# Side-chain swaps in a nanobody against an anti-sigma regulatory factor

The target is an anti-sigma regulatory factor (Ser/Thr protein kinase) from Streptosporangiaceae, possibly just one domain of it. The binder is a 121-residue nanobody, numbered sequentially along its chain rather than by an antibody scheme.

Target sequence: MPSWRMSRYFLGRPASVTEARRFVTVFLGGWPIVPTAELIVSELSTNAIRHSASGRFGGRFAVSIQAEPDRVWLGVVDQGGPHVPAVMHDCAHLDEHDDESGRGLLLVSCLADSWGVSGDVAGRTVWALLKVTPTLAAPATAPVTAMLGVASCR

Starting nanobody: QVQLQESGGGVVGPGGSLRLACAFSGRTFSTYVMAWFRQTPGEERDFVAAINSDGSKTSYGDFVEGRFTITRDNAKNTVNLQMNFLKPEDTADYYCAAFVYGGEFDAHEYWGQGTQVTVSS

The site on the target spans a strand (W4 to L11), a helix face bearing R22, F23, V26 and F27, and nearby residues including P2, G30, W31 and P69. All structures and binding effects here are model predictions, not experimental findings. Each mutant is built on and compared with the best so far, called the working design.

## N to I at position 52, S to W at position 53

In CDR2, N52 rests against target V26, while S53 has no steady contact. I read this pair of swaps as a large loss for predicted binding, and the starting design stays. The mutant finds no reliable pose. Added bulk beside the helix may be responsible, but neither swap can be singled out.

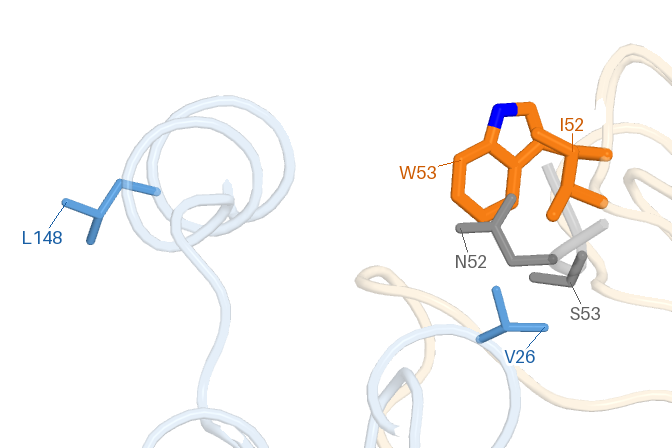
N to I at position 52 and S to W at position 53 near target V26 and L148, with old side chains gray, new ones orange and target residues blue. These views use one predicted model apiece and draw its polar contacts as dashes; the text goes by what most predictions agree on, which may be fewer bonds.

## F to A at position 105

F105, in CDR3, makes no lasting contact with the target. With the swap applied, predicted binding is enhanced, and A105 enters the working design. It only grazes target P2, so contacts do not explain the gain. Perhaps losing the ring helps the loop settle.

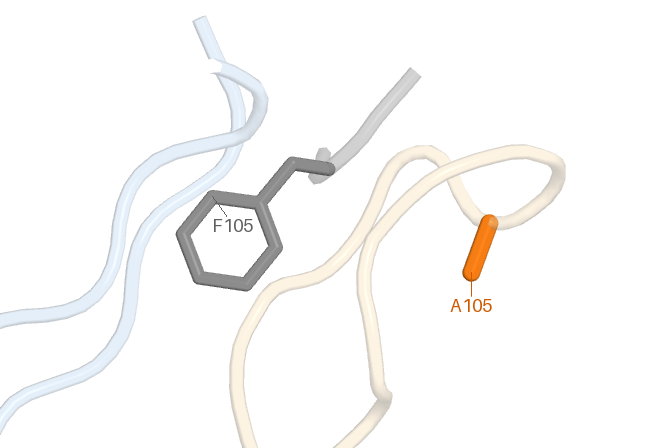
F to A at position 105, with the old binder overlaid on the new pose and no target residue near enough to draw.

## H to Y at position 108

H108, also in CDR3, leans on target P2. With tyrosine, the binder is expected to bind more avidly, and Y108 is kept. It retains target P2 and adds S3, W4 and P69. The larger ring probably covers these proline and tryptophan surfaces better.

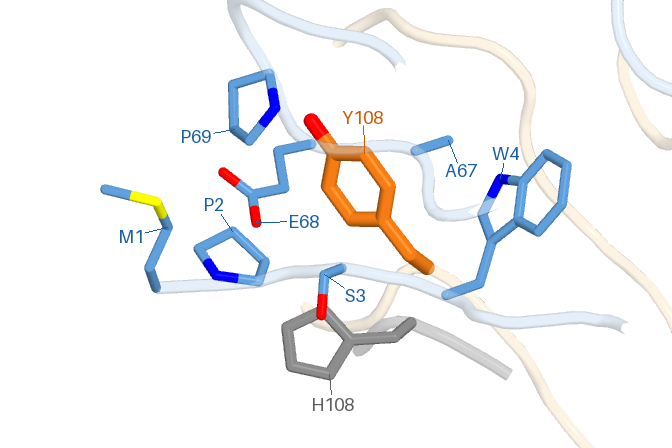
H to Y at position 108, beside target P2, S3, W4 and P69.

## F to Y at position 99, Y to E at position 101

In CDR3, F99 sits against target W4, M6 and F27, and Y101 against target G30 and W31. Carrying both swaps, the binder is predicted to bind better, and it becomes the working design.

Y99 keeps the same partners, while E101 touches only target G30. Elsewhere, binder S59 gains a hydrogen bond to target R8, binder D62 loses its salt bridge to that arginine, and binder Y108 leaves target W4. This mutant alone cannot show which swap helps.

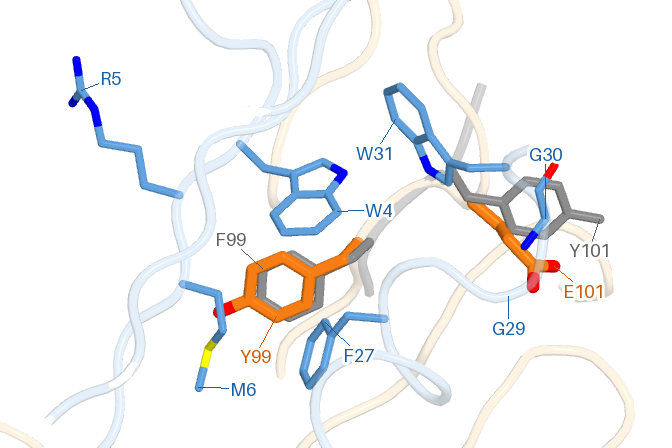
F to Y at position 99 and Y to E at position 101, with target W4, M6, F27, G30 and W31.

## E to Y at position 101

Binder E101 lies against target G30. As I see it, restoring tyrosine is a loss for modelled binding, so E101 stays. The ring contacts target W31 instead, apparently a poor trade. This points to the glutamate as the useful half of the previous pair, perhaps because a flexible polar side chain suits this loop edge.

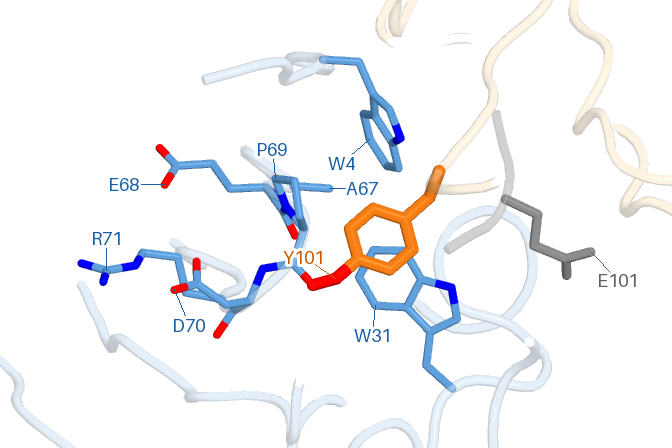
E to Y at position 101 near target W4, W31 and P69, with the old binder overlaid on the new pose.

## Y to F at position 99, A to L at position 105

Binder Y99 contacts target W4, M6 and F27, and binder A105 now brushes target P69. With these swaps applied, predicted binding is sharply reduced, and both are dropped. No credible pose emerges. I suspect the leucine, since earlier designs dock with F99.

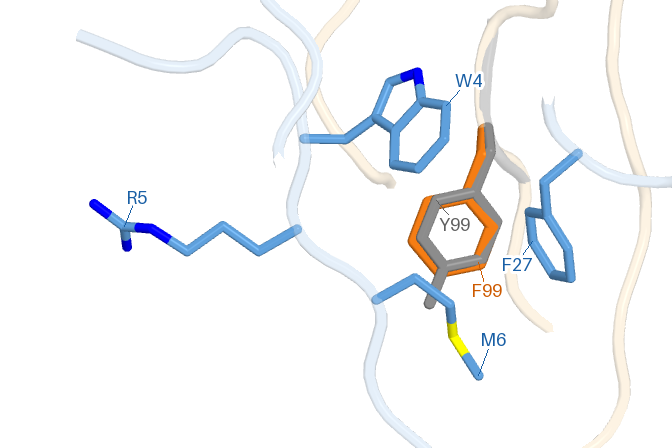
Y to F at position 99, overlaid on the earlier pose beside target W4, M6 and F27.

## Y to F at position 99

Here binder Y99, against target W4, M6 and F27, changes alone. The mutant is expected to bind about as before, and the working design keeps Y99. The phenylalanine has the same partners, and binder A107 gains a backbone hydrogen bond with target W4.

The hydroxyl seems dispensable, which implicates L105 in the previous mutant. Size alone cannot explain that result, because the starting design docks with F105.

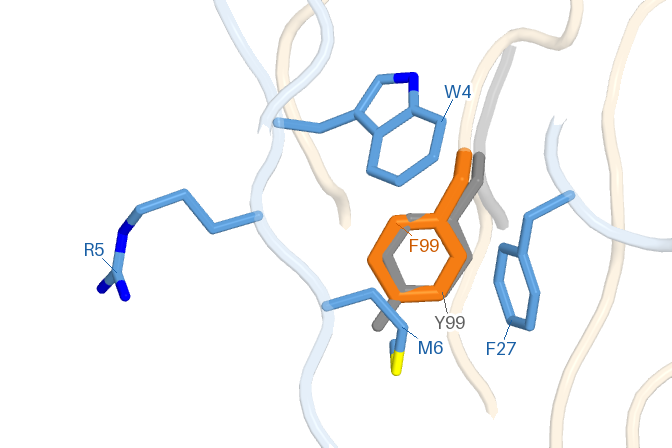
Y to F at position 99, among target W4, R5, M6 and F27.

## K to L at position 57

K57, in CDR2, skims target T25 and V26. Carrying leucine, the binder is predicted to bind like the working design, so the swap is not adopted. L57 settles against target T25, a contact that is probably too peripheral to matter much.

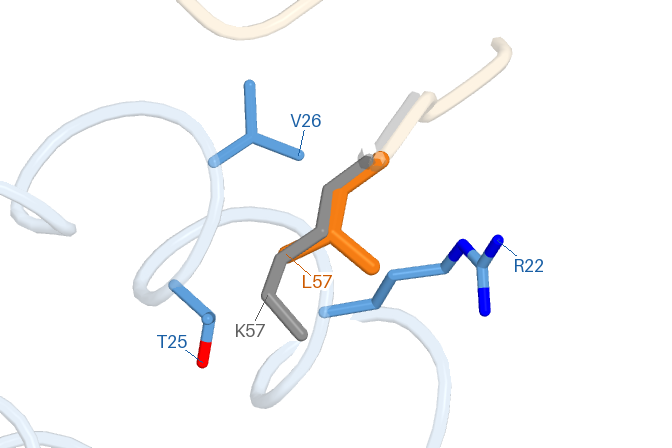
K to L at position 57, beside target R22, T25 and V26.

## N to L at position 52

Binder N52 rests on target V26. To my eye, this swap is a large loss for predicted binding, and N52 stays. The mutant has no dependable pose, as with the one containing I52. Although the neighboring valine is nonpolar, this position may need asparagine's compact shape or its polar amide.

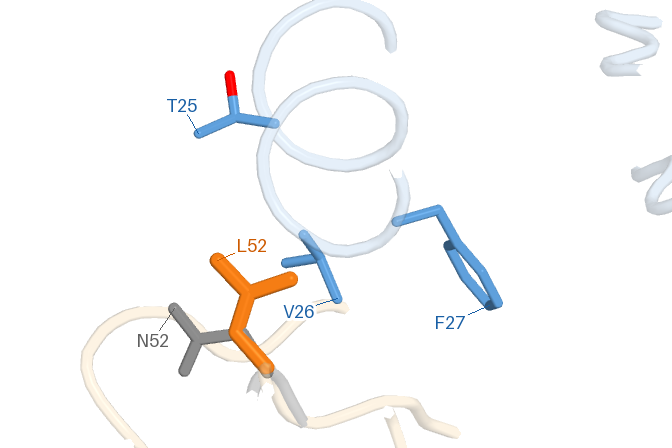
N to L at position 52, overlaid on the earlier pose beside target T25, V26 and F27.

## A to L at position 50, G to L at position 102

A50 in CDR2 touches target F27, and G102 in CDR3 grazes target W31. With both leucines in place, modelled binding is greatly reduced, and neither is kept. No convincing pose forms. Crowding at the helix or strain in CDR3 could each be the cause.

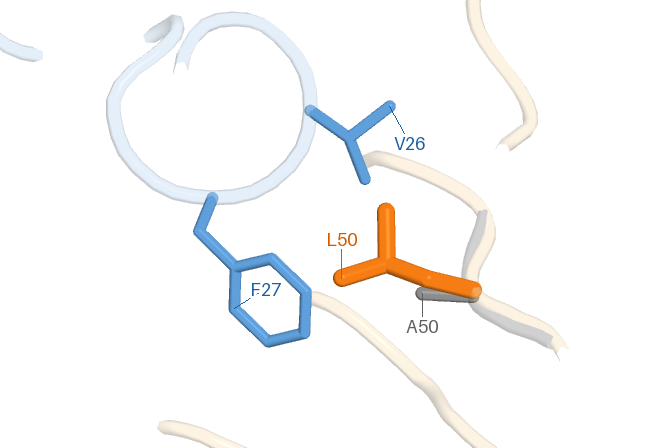
A to L at position 50, overlaid on the earlier pose beside target V26 and F27.

## V to F at position 33

V33, in CDR1, nestles against target V26 and F27. With phenylalanine, the binder is expected to bind far less avidly, so V33 remains. The mutant cannot be placed with confidence. Valine probably fills the available space already, leaving no room for a ring.

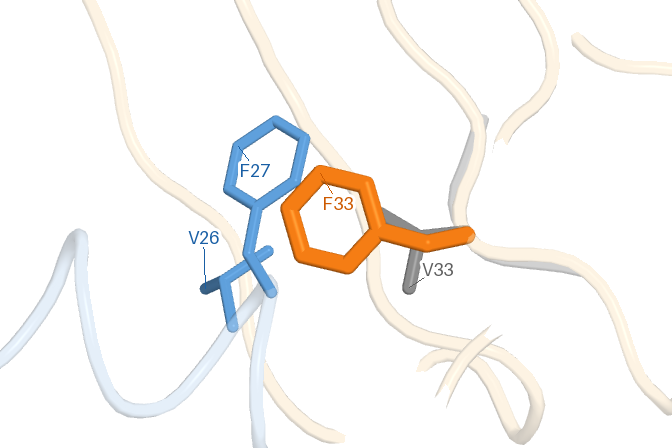
V to F at position 33, overlaid on the earlier pose beside target V26 and F27.

## A to I at position 107

A107, in CDR3, lightly touches target S3. Carrying isoleucine, the binder is predicted to bind much worse, and the swap is discarded. The pose shifts, I107 only brushes target P2, and binder E109 loses its hydrogen bond to the backbone of target R5. Branching next to the backbone may disturb how CDR3 lies along the strand.

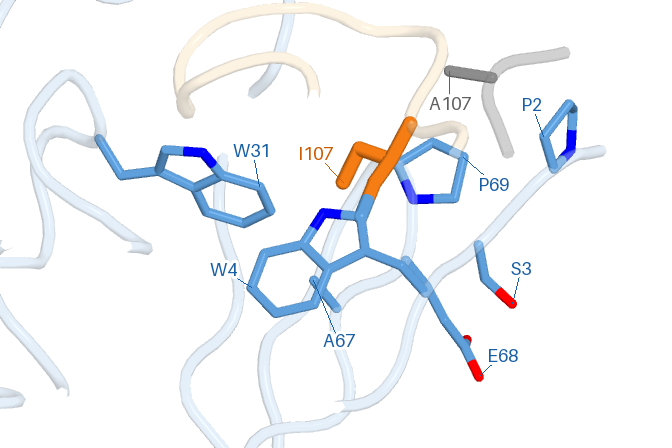
A to I at position 107, near target P2, S3, W4, W31 and P69.

## K to L at position 57, Y to F at position 99, A to Y at position 107

Binder K57 skims target T25 and V26, binder Y99 contacts target W4, M6 and F27, and binder A107 grazes target S3. I read the combination as a gain for predicted binding, and all three swaps are carried forward.

L57 meets target T25, and F99 keeps its partners. Y107 spreads across target P2, S3, W4, W31, A67, E68 and P69, and forms backbone-to-backbone hydrogen bonds with target S3 and W4. The other two swaps are each neutral alone, so Y107 is the likely source. Its flat ring seems to fit among the prolines and tryptophans where isoleucine does not.

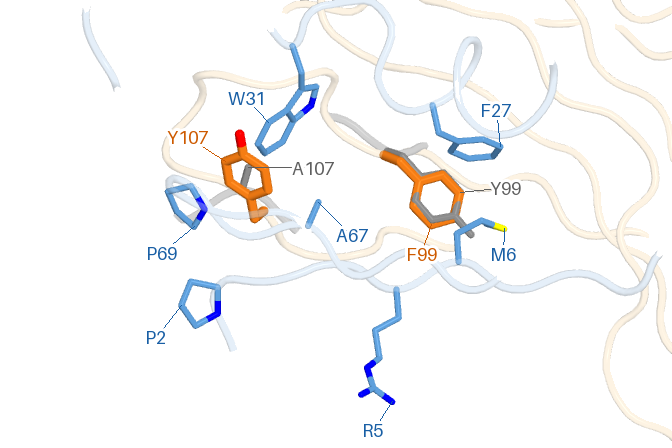
A to Y at position 107 and Y to F at position 99, with target P2, M6, F27, W31, A67 and P69.

## G to N at position 102

Binder G102 just reaches target W31. With asparagine, predicted binding is maintained, and the working design keeps glycine. N102 lies against target G30 and hydrogen-bonds to its backbone. That bond may merely replace one to water.

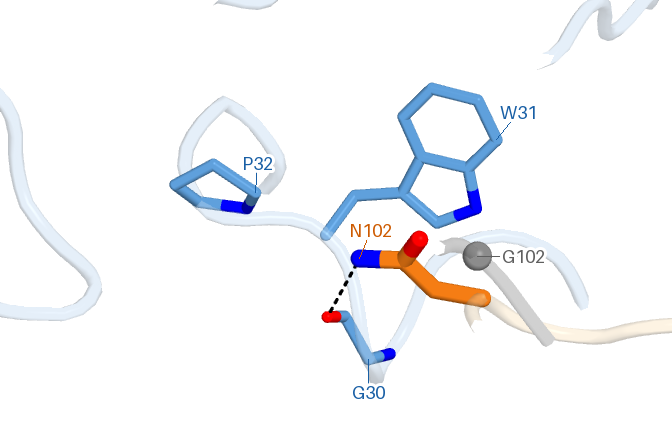
G to N at position 102, beside target G30, W31 and P32.

## A to V at position 50, Y to W at position 108

Binder A50 touches target F27, and binder Y108 now contacts only target P2. With these swaps, the binder is expected to bind far less avidly, and both are dropped.

V50 reaches target V26 and F27, and W108 covers target P2, S3, W4, W31, E68 and P69. However, binder V33 and N52 lose target V26, and binder L57 loses target T25. Either larger side chain could be prying the nanobody off the helix.

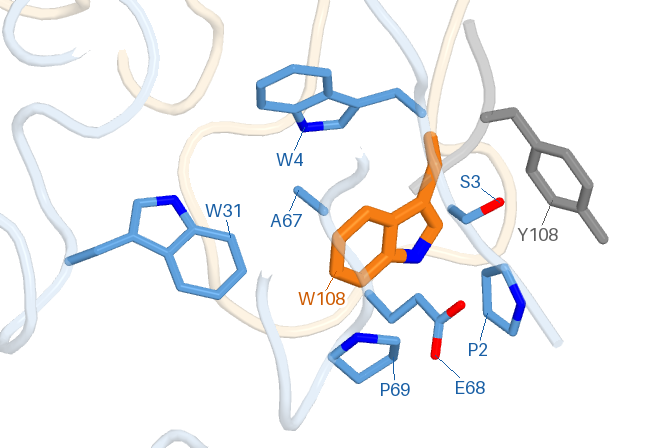
Y to W at position 108, among target P2, S3, W4, W31, E68 and P69.

## F to S at position 99, G to R at position 102, Y to N at position 107

Binder F99 contacts target W4, M6 and F27, binder G102 grazes target W31, and binder Y107 spans the patch around target P2, W4, W31 and P69. Carrying all three swaps, the binder is predicted to bind far worse, so none is kept. There is no trustworthy pose. Losing both rings plausibly strips away much of the nonpolar contact, though the arginine may also contribute.

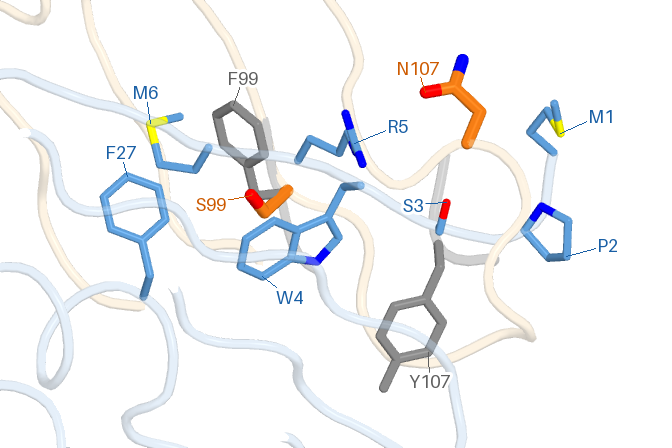
F to S at position 99 and Y to N at position 107, overlaid on the earlier pose near target P2, W4, M6 and F27.

## V to L at position 100

V100, in CDR3, hydrogen-bonds through its backbone to target W4. As I see it, leucine is a loss for modelled binding, and V100 stays. The hydrogen bond survives, but binder Y107 loses its packing against target S3, W4 and A67. The longer side chain may nudge that ring out of place.

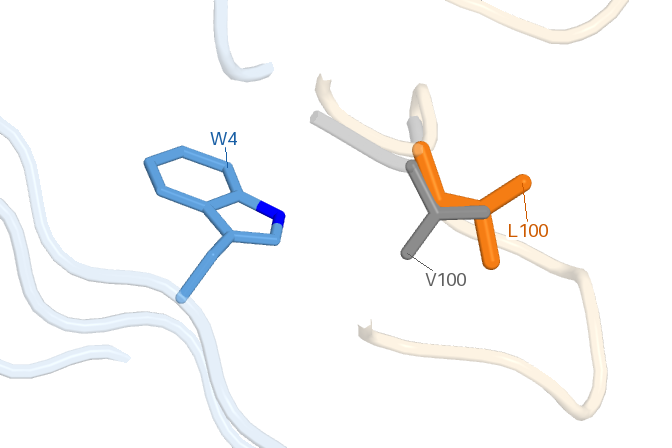
V to L at position 100, beside target W4.

## What the predictions favor

The best design overall carries L57, E101, A105, Y107 and Y108, with position 99 back at phenylalanine. It has a confidently modelled interface and is predicted to bind far better than the start.

Final nanobody: QVQLQESGGGVVGPGGSLRLACAFSGRTFSTYVMAWFRQTPGEERDFVAAINSDGSLTSYGDFVEGRFTITRDNAKNTVNLQMNFLKPEDTADYYCAAFVEGGEADYYEYWGQGTQVTVSS

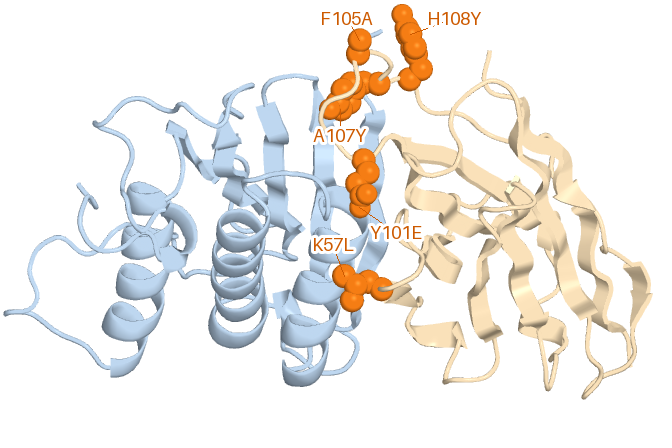
The final complex, with the target pale blue, the binder pale orange and side chains that differ from the start as orange spheres.

In CDR3, the predictions favor aromatic rings: F or Y at position 99 against target W4, M6 and F27, Y107 among target P2, W4, W31 and P69, and Y108 on target P2. They also prefer glutamate at position 101 beside target G30, alanine at 105 and valine at 100. Binder V100, Y107 and E109 form hydrogen bonds along target S3 to R5, mostly involving backbone atoms.

Against target V26 and F27, the predictions favor keeping the binder's compact V33, A50 and N52. In the framework, F37 meets target M6, F47 meets target R8, F23 and F27, and Y60 and D62 hydrogen-bond to target R8 and L11, though none of these is varied. Position 57 accepts K or L, and position 102 accepts G or N.

The things to avoid are extra bulk facing the helix, leucine at 52, 100 or 105, and isoleucine at 107. Added contacts do not seem to help when they displace existing ones.